# Side-chain swaps in an antibody Fv against a DUF771 protein

The target was a DUF771 domain-containing protein from Sporolactobacillus: MEQDKTFWNFKDLEQHTGYKYLWLTRNILFRPEWRKKLDADNGGPVFYPRRPGQRWKFIAEPMEQFLKDNFKDLFREAG

The starting Fv, numbered sequentially along each chain, was: VH: EVKLLESGGGLVKPGGSLKLSCTASGIIYDDDEMSWVRQIPEKRLEWVASISNNGETKYPDSVAGRFTISRDNVRNILYLQMSSLRSEDTALYYCARNSAFAYWGQGTLVTVSS VL: DIVMTQAAFSNPVTLGTSASISCRSTKSDNELGDVNYLYWYLQKPGQSPQLLIYQLILRASGVPNRFSSSGSGTDFTLRISRVEAEDVGVYYCAQDNGYGNTFGGGTKLEIK

The two are predicted to dock like this:
């Protein structure tokens, strides 16, 4: 059983979710409603690359919790 | 702003050696990898060497063992020591900064000819 | 070894219309999926290359949003909407596979 890292790179996120970079960026990371909560500049677990050479970085525990808490919302329209 | 200026290019015979320099200015806050990329005019680009801020180096097979990249972090100068030069090494040599090659110099021409 | 393949010329486009430039990688396996360190560069006539896109979809500073990039697996596309005269040049894709960087052969954008 693999122990979780404190920080994930993007490959870790792909492995833990089963989704690919383009899907995750389009449907989660760059959606404004989710980015508001996820961006580390707002206290969230995601360090978005802002300049070339910067890499994605995720604080593993809160990122995993976000995914679990919002699984249903990722697949249904807002009512 | 980030600026890069290459120098040291010239005409050299096959089997000869040449040392290129790239003077860098401007502040890079996080990713300060530096690289050499070469181009036969109006043809393909080819990565030649990279060096990380801590001195870790990488080379493609085409130049491994013949070229050595180094940097002087105090003076902000990147070097490329080329030896055992071949006609195939004739190209315009660019200095690039950042691991995504976000900054490029104007290039210095190396001609390897008998 | 990775080979990045591009057609040498795009289909000529009319100013103000869209252009697409394709890039194909000979990536040897799927351990990382279809996205890693894919880059796009533009070399305008007589100039040094400039970075347009990094990490498949992210635009470099100063690159207008009419440039976008997508792709999956081994096939990648740069799209330029509302092509302008200053977009003329050679477009290169590149991939970092952990061993180094490999450039495509470049695609020249032509205007009708």
């Amino acid at each position: 059983m693999e122990q979780d890292k404190t920080f994930w790179n993007f490959k870790d996120l792909e492995q833990h979710t089963g989704y690919k970079y383009l899907w995750l960026t389009r449907n989660i990371l760059f959606r404004p409603e989710w980015r508001k909560k996820l961006d580390a500049d707002n206290g969230g677990p995601v360090f978005y690359p802002r300049r070339p050479g910067q890499r994605w970085k995720f604080i593993a525990e809160p990122m995993e919790q976000f995914l679990k808490d919002n699984f249903k919302d990722l697949f249904r329209e807002a009512g | 702003e980030v600026k890069l200026l290459e120098s040291g290019g010239g005409l050299v015979k096959p089997g000869g050696s040449l040392k290129l320099s790239c003077t860098a200015s401007g502040i890079i806050y996080d990713d300060d990898e530096m690289s050499w990329v070469r181009q036969i005019p109006e043809k393909r680009l080819e990565w030649v060497a990279s060096i990380s801020n801590n001195g870790e180096t990488k080379y493609p097979d085409s130049v491994a063992g013949r070229f050595t990249i180094s940097r002087d972090n105090v003076r902000n100068i990147l070097y490329l020591q080329m030896s055992s030069l071949r006609s195939e090494d004739t190209a315009l040599y660019y200095c690039a900064r950042n691991s995504a090659f976000a900054y490029w110099g104007q290039g210095t021409l190396v001609t390897v000819s008998s | 070894d990775i080979v990045m393949t591009q057609a040498a010329f795009s289909n000529p486009v009319t100013l103000g219309t869209s252009a697409s430039i394709s890039c194909r990688s000979t990536k040897s396996d799927n351990e990382l999926g279809d996205v890693n360190y894919l880059y796009w560069y533009l070399q305008k006539p007589g100039q040094s290359p400039q970075l347009l896109i990094y990490q498949l979809i992210l635009r470099a500073s100063g690159v207008p949003n009419r440039f976008s990039s997508s792709g999956s697996g081994t096939d990648f596309t740069l799209r330029i909407s509302r092509v302008e005269a200053e977009d003329v040049g050679v477009y290169y894709c590149a991939q970092d596979n952990g061993y180094g960087n490999t450039f495509g052969g470049g695609t020249k954008l032509e205007i009708k």

All structures and binding outcomes here were computed rather than measured.

## 1. VH D30T and N98Y

Relative to the starting design, VH D30T with N98Y made a poorer predicted binder. In CDR-H1, Asp30 had formed a salt bridge with target Arg51 and a hydrogen bond to target Gln54. In CDR-H3, Asn98 had hydrogen-bonded to the backbone of target Pro52. Neither replacement kept a lasting contact, and although VH Asp31 took over the salt bridge, both swaps were dropped.

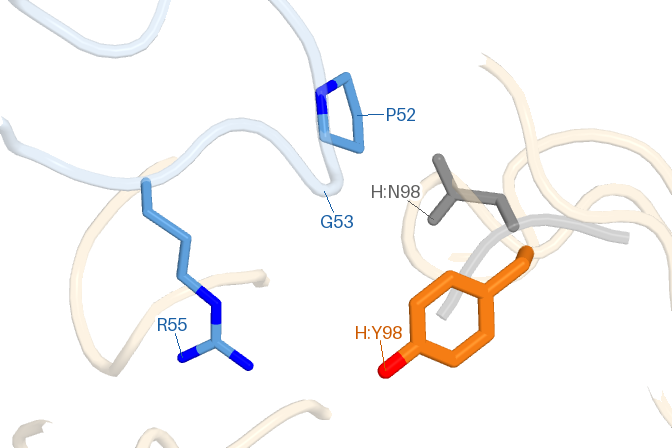
VH N98Y near target Pro52, Gly53 and Arg55, with the old side chain gray, the new one orange and target residues blue. Dashes in these pictures mark polar contacts in a single prediction; the text counts only contacts that most of the models share.

## 2. VL V35G

With VL V35G, predicted binding went up. Val35 in CDR-L1 had rested against target Tyr21, whereas glycine only brushed target Arg55. Its flexibility may have let the loop resettle, since VL Leu32 and Asp34 gained hydrogen bonds to target Lys11 and Phe10, respectively. This became the best design so far.

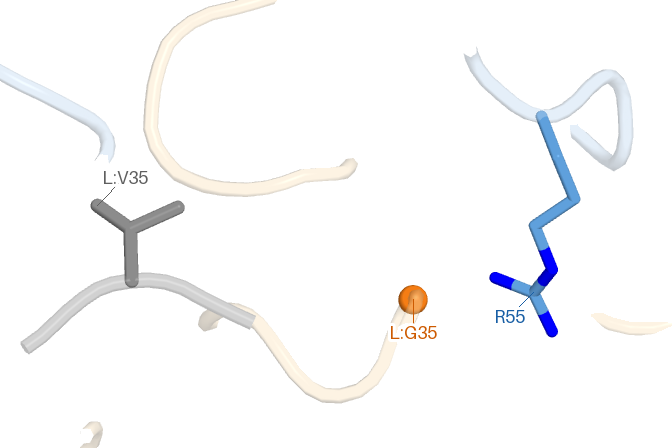
VL V35G near target Arg55, with the old binder overlaid on the new pose.

## 3. VH D31N

VH D31N was expected to leave affinity about the same. The CDR-H1 aspartate's contact with target Gly53 disappeared, suggesting that neither it nor the charge mattered much. The swap was not kept.

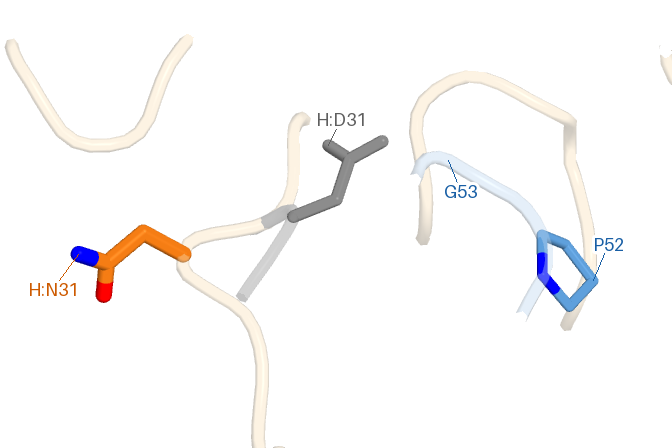
VH D31N beside target Pro52 and Gly53.

## 4. VL Y54L and L58I

The model said VL Y54L with L58I greatly weakened the interface. Framework Tyr54 had lain against target Arg51 and Pro52, and Leu58 in CDR-L2 against target Phe30 and Pro49. The variant could not be placed reliably, and neither discarded swap could be blamed alone.

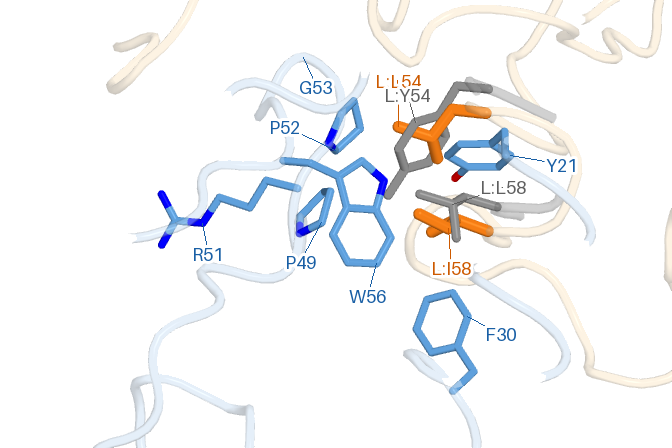
VL Y54L and L58I near target Phe30, Pro49, Arg51 and Pro52.

## 5. VL I57E

VL I57E fell far short of the best design so far in the predictions. Ile57 in CDR-L2 had nestled among target Tyr21, Thr25 and Phe30. Glutamate gave no trustworthy binding geometry, probably because burying a charge in this largely hydrophobic patch is costly.

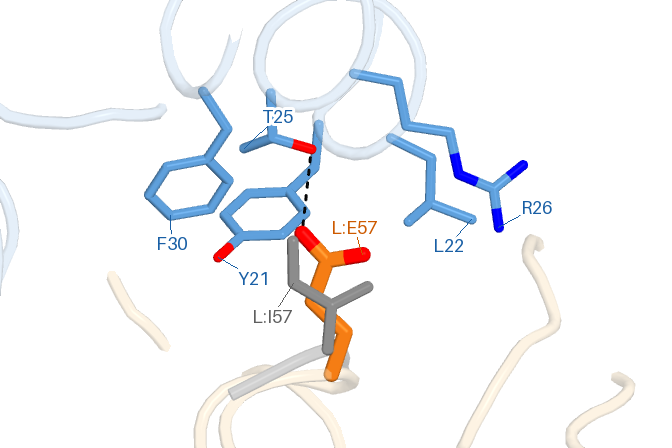
VL I57E near target Tyr21, Thr25 and Phe30.

## 6. VL L56V

VL L56V brought a loss in computed affinity. Both residues touched target Tyr21 from CDR-L2, but VL Leu32 lost its backbone hydrogen bond to target Lys11. The shorter, beta-branched valine may have shifted the fit, and leucine stayed.

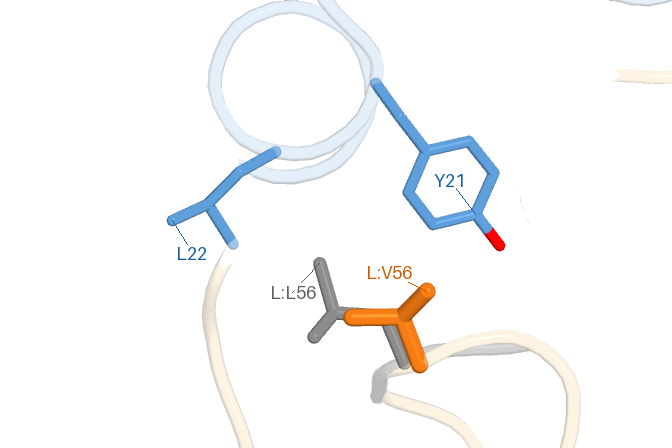
VL L56V beside target Tyr21 and Leu22.

## 7. VL L58F

Relative to the best design so far, VL L58F made a better predicted binder. Phenylalanine kept leucine's contacts with target Phe30 and Pro49 and also reached target Trp56. The larger ring probably filled this aromatic pocket more completely, and it was carried forward.

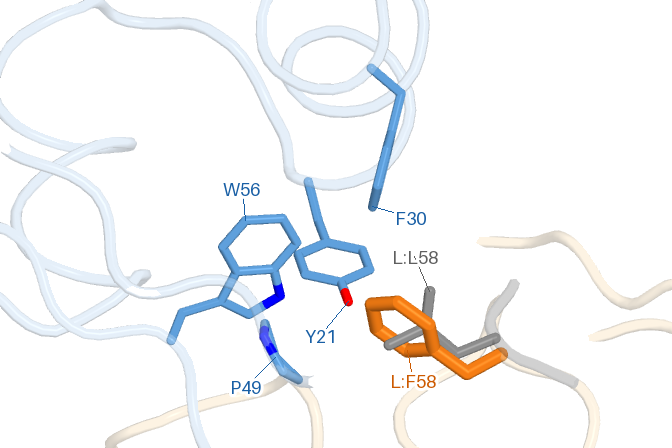
VL L58F among target Phe30, Pro49 and Trp56.

## 8. VL N36M

With VL N36M, predicted binding went down. Asn36 in CDR-L1 had grazed target Tyr21, while methionine found no stable partner. Extra hydrophobic length alone seemed not to help, and the swap was dropped.

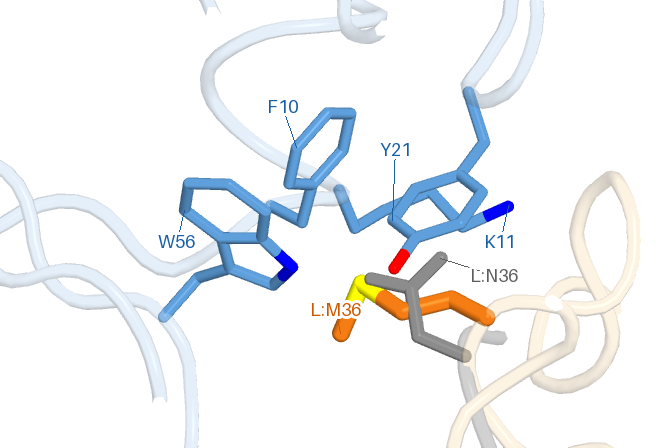
VL N36M near target Phe10, Tyr21 and Trp56.

## 9. VL Y54V

VL Y54V was expected to lower affinity sharply. As in the variant with leucine here, no dependable complex emerged, but this time the swap stood alone. Tyrosine's broad ring probably gave target Arg51 and Pro52 a surface that a small aliphatic side chain could not.

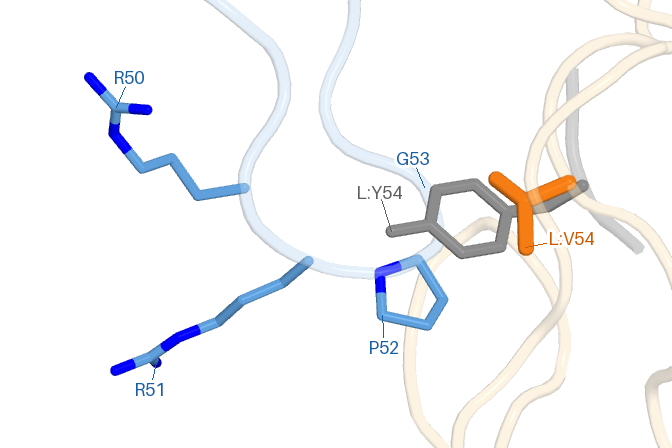
VL Y54V beside target Arg51 and Pro52.

## 10. VL L32N

The model said VL L32N weakened the interface. Leu32's light touch on target Lys11 vanished, as did the hydrogen bond from VL Gln55 to the backbone of target Gln54. The cost may have been indirect, and the swap was discarded.

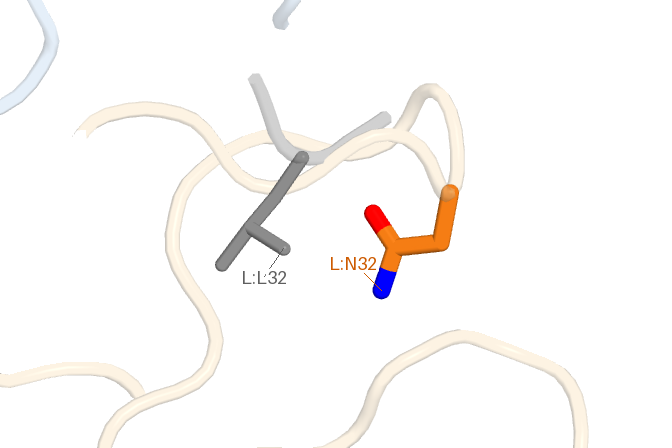
VL L32N, with the old binder overlaid on the new pose and no target residue close enough to draw.

## 11. VH N98L

In the predictions, VH N98L badly underperformed the best design so far. Leucine still touched target Pro52 but could not hydrogen-bond to its backbone. VH Asp30 also lost its bond to target Gln54, and VH Asp31 its contact with target Gly53. Asparagine's amide, also absent in the tyrosine variant, seemed to anchor this target loop.

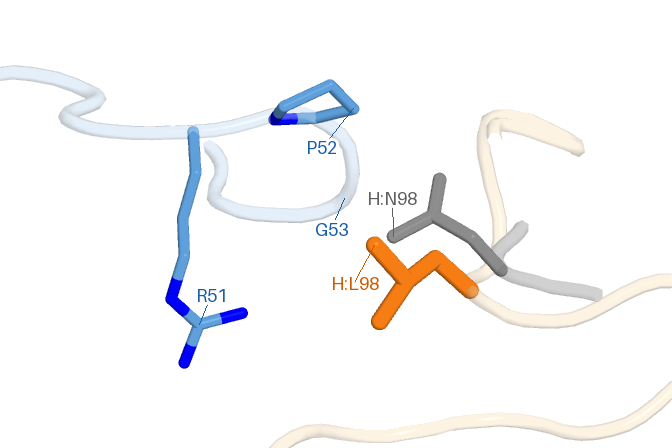
VH N98L near target Arg51, Pro52 and Gly53.

## 12. VL F58M

VL F58M produced a loss in computed affinity. Like the original leucine, methionine reached target Phe30 and Pro49 but missed target Trp56. That supported the case for an aromatic ring, and phenylalanine stayed.

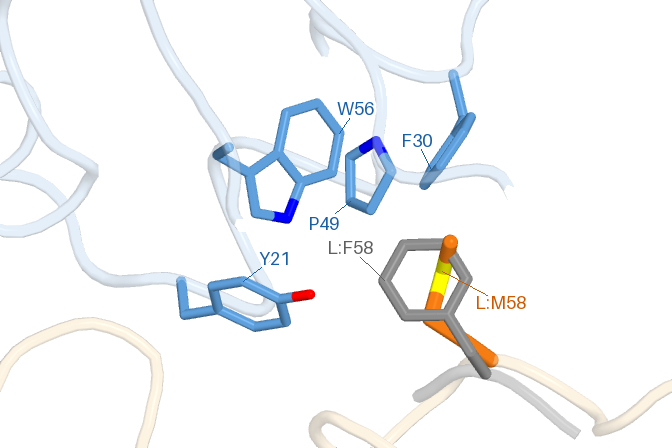
VL F58M among target Phe30, Pro49 and Trp56.

## 13. VL N30W

Against the best design so far, VL N30W made a poorer predicted binder. Asn30 in CDR-L1 had hydrogen-bonded to target Lys20, whereas bulky tryptophan only skimmed target Gln15. VL Gln55 also lost its bond to the backbone of target Gln54. Asparagine was retained.

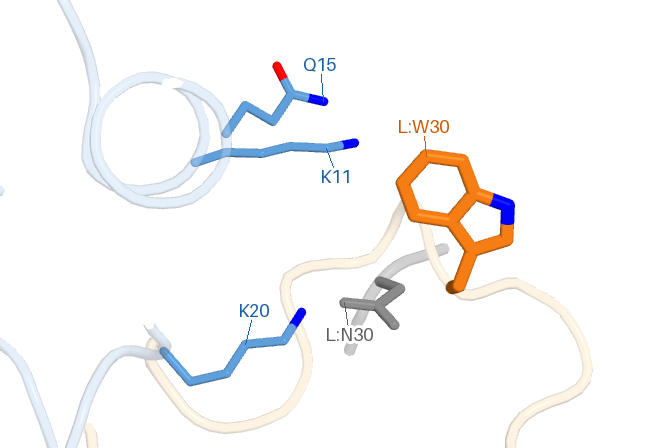
VL N30W near target Lys11, Gln15 and Lys20.

## 14. VL N36E

With VL N36E, predicted binding rose. Glutamate settled against target Tyr21 and Trp56. VL Tyr39 and Gln55 gained hydrogen bonds to target Arg55, and VL Leu56 reached target Leu22, although bonds to target Lys20 and Gln54 were lost. A long, acidic side chain may suit this arginine-rich neighborhood, though it formed no salt bridge. The swap was kept.

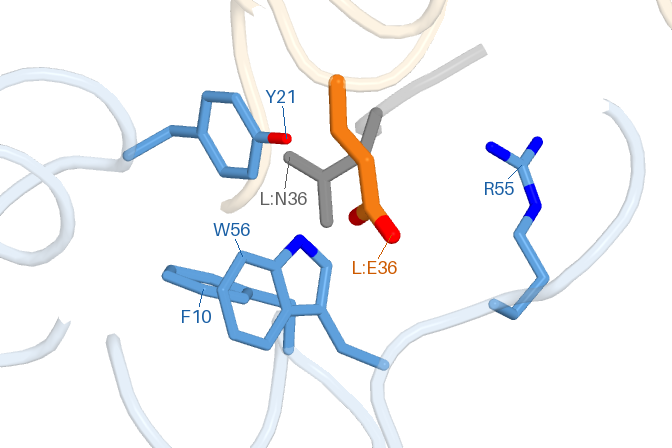
VL N36E near target Tyr21, Arg55 and Trp56.

## 15. VL E36T

VL E36T was expected to lower affinity. Threonine touched target Phe10 and Tyr21 but not Trp56, and the gains at target Arg55 and Leu22 disappeared. New hydrogen bonds from neighboring CDR-L1 residues apparently did not compensate, so glutamate stayed.

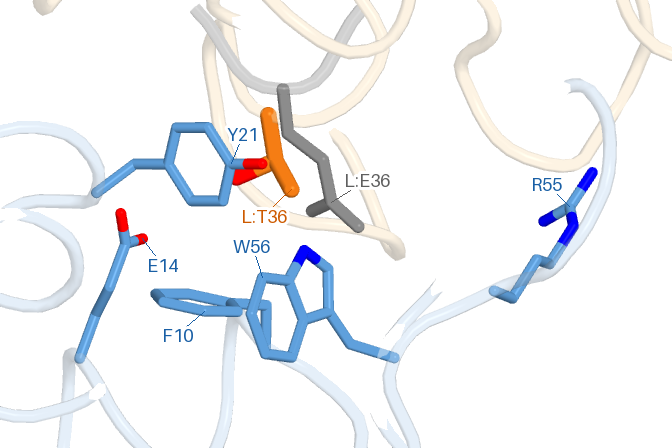
VL E36T near target Phe10, Tyr21, Arg55 and Trp56.

## 16. VL G35F and Y37M

The model said VL G35F with Y37M severely weakened the interface. Gly35 had by then been grazing target Tyr21, while phenylalanine leaned on target Glu14. Met37, like tyrosine, lay against target Arg55, but VL Tyr39 and Gln55 lost their hydrogen bonds to that arginine. Either swap could have disturbed CDR-L1, and both were dropped.

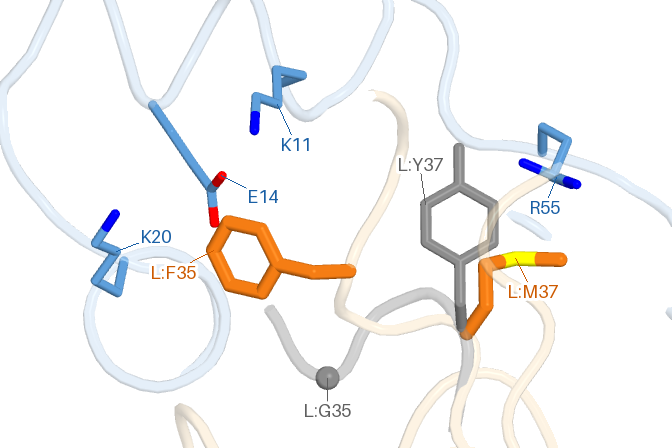
VL G35F and Y37M near target Glu14 and Arg55, with the old binder overlaid on the new pose.

## 17. VL A60V

VL A60V was predicted to perform like the best design so far. Alanine in CDR-L2 had sat clear of the target, and valine just reached target Pro52. VL Glu36 gained contact with target Phe10, while VL Gln55 lost its bond to target Arg55. The swap was not adopted.

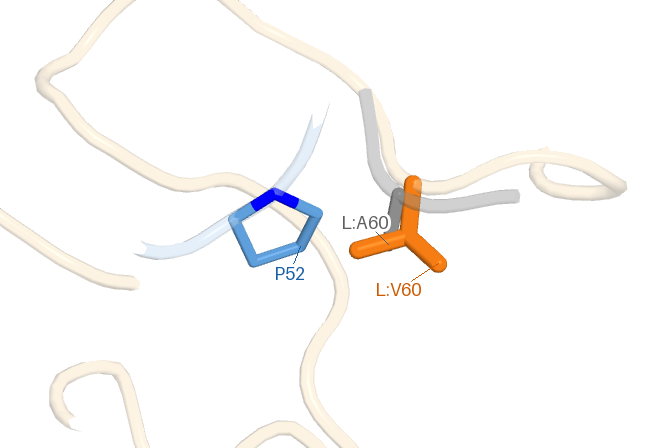
VL A60V near target Pro52.

## 18. VL L32R and D96N

VL L32R with D96N gave a gain in computed affinity, which the contacts did not explain. Arg32 traded leucine's slight contact with target Lys11 for a normally unfavorable spot near the like charge of target Arg55. Position 96 in CDR-L3 engaged the target with neither residue. VL Tyr37 and Gln55 lost contacts with target Arg55, and VL Leu56 with target Leu22. Both swaps were kept, though neither could be credited alone.

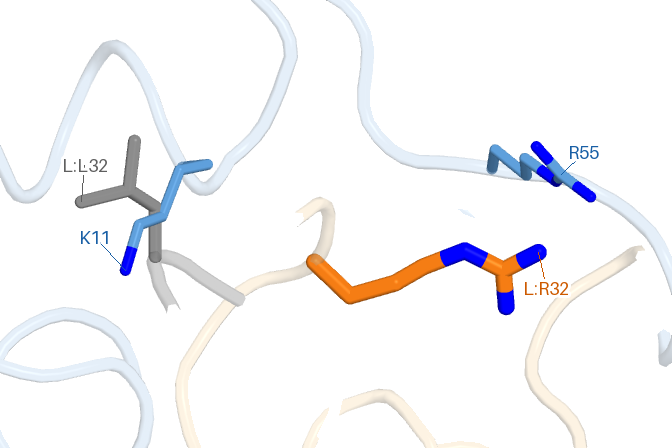
VL L32R near target Lys11 and Arg55, with the old binder overlaid on the new pose.

## What this target wants

The best design overall carried VL L32R, V35G, N36E, L58F and D96N. It had a confidently modelled interface and was predicted to bind far better than the start: VH: EVKLLESGGGLVKPGGSLKLSCTASGIIYDDDEMSWVRQIPEKRLEWVASISNNGETKYPDSVAGRFTISRDNVRNILYLQMSSLRSEDTALYYCARNSAFAYWGQGTLVTVSS VL: DIVMTQAAFSNPVTLGTSASISCRSTKSDNERGDGEYLYWYLQKPGQSPQLLIYQLIFRASGVPNRFSSSGSGTDFTLRISRVEAEDVGVYYCAQNNGYGNTFGGGTKLEIK

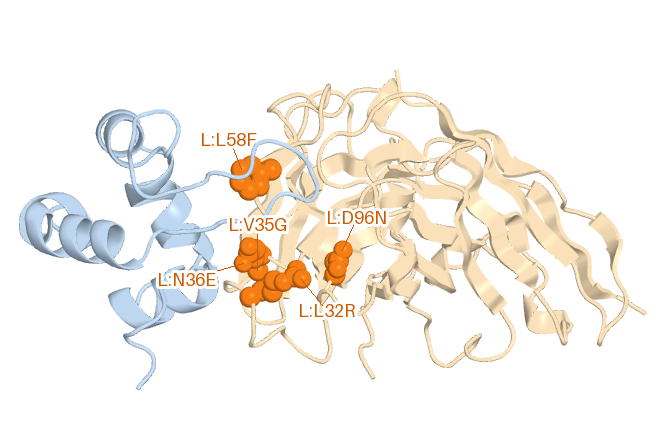
The final complex, with the target pale blue, the binder pale orange and side chains that differ from the start as orange spheres.

The predictions favored hydrophobic CDR-L2 side chains against the target's Tyr21, Phe30 and Trp56: leucine at VL 56, isoleucine at VL 57 and phenylalanine at VL 58. Along the target loop from Arg51 to Gln54, they favored tyrosine's ring at VL 54 and asparagine's hydrogen-bonding amide at VH 98. VH Asp30 supplied a salt bridge there, though it was never tested alone. In CDR-L1, the preferences were polar asparagine at 30, flexible glycine at 35 and glutamate at 36, with Arg32 and CDR-L3 Asn96 supported only as a pair.

The predictions argued most strongly against a charge at VL 57, a small aliphatic residue at VL 54, leucine at VH 98, and combining Phe35 with Met37 in VL. VH 31 and VL 60 appeared tolerant of conservative swaps.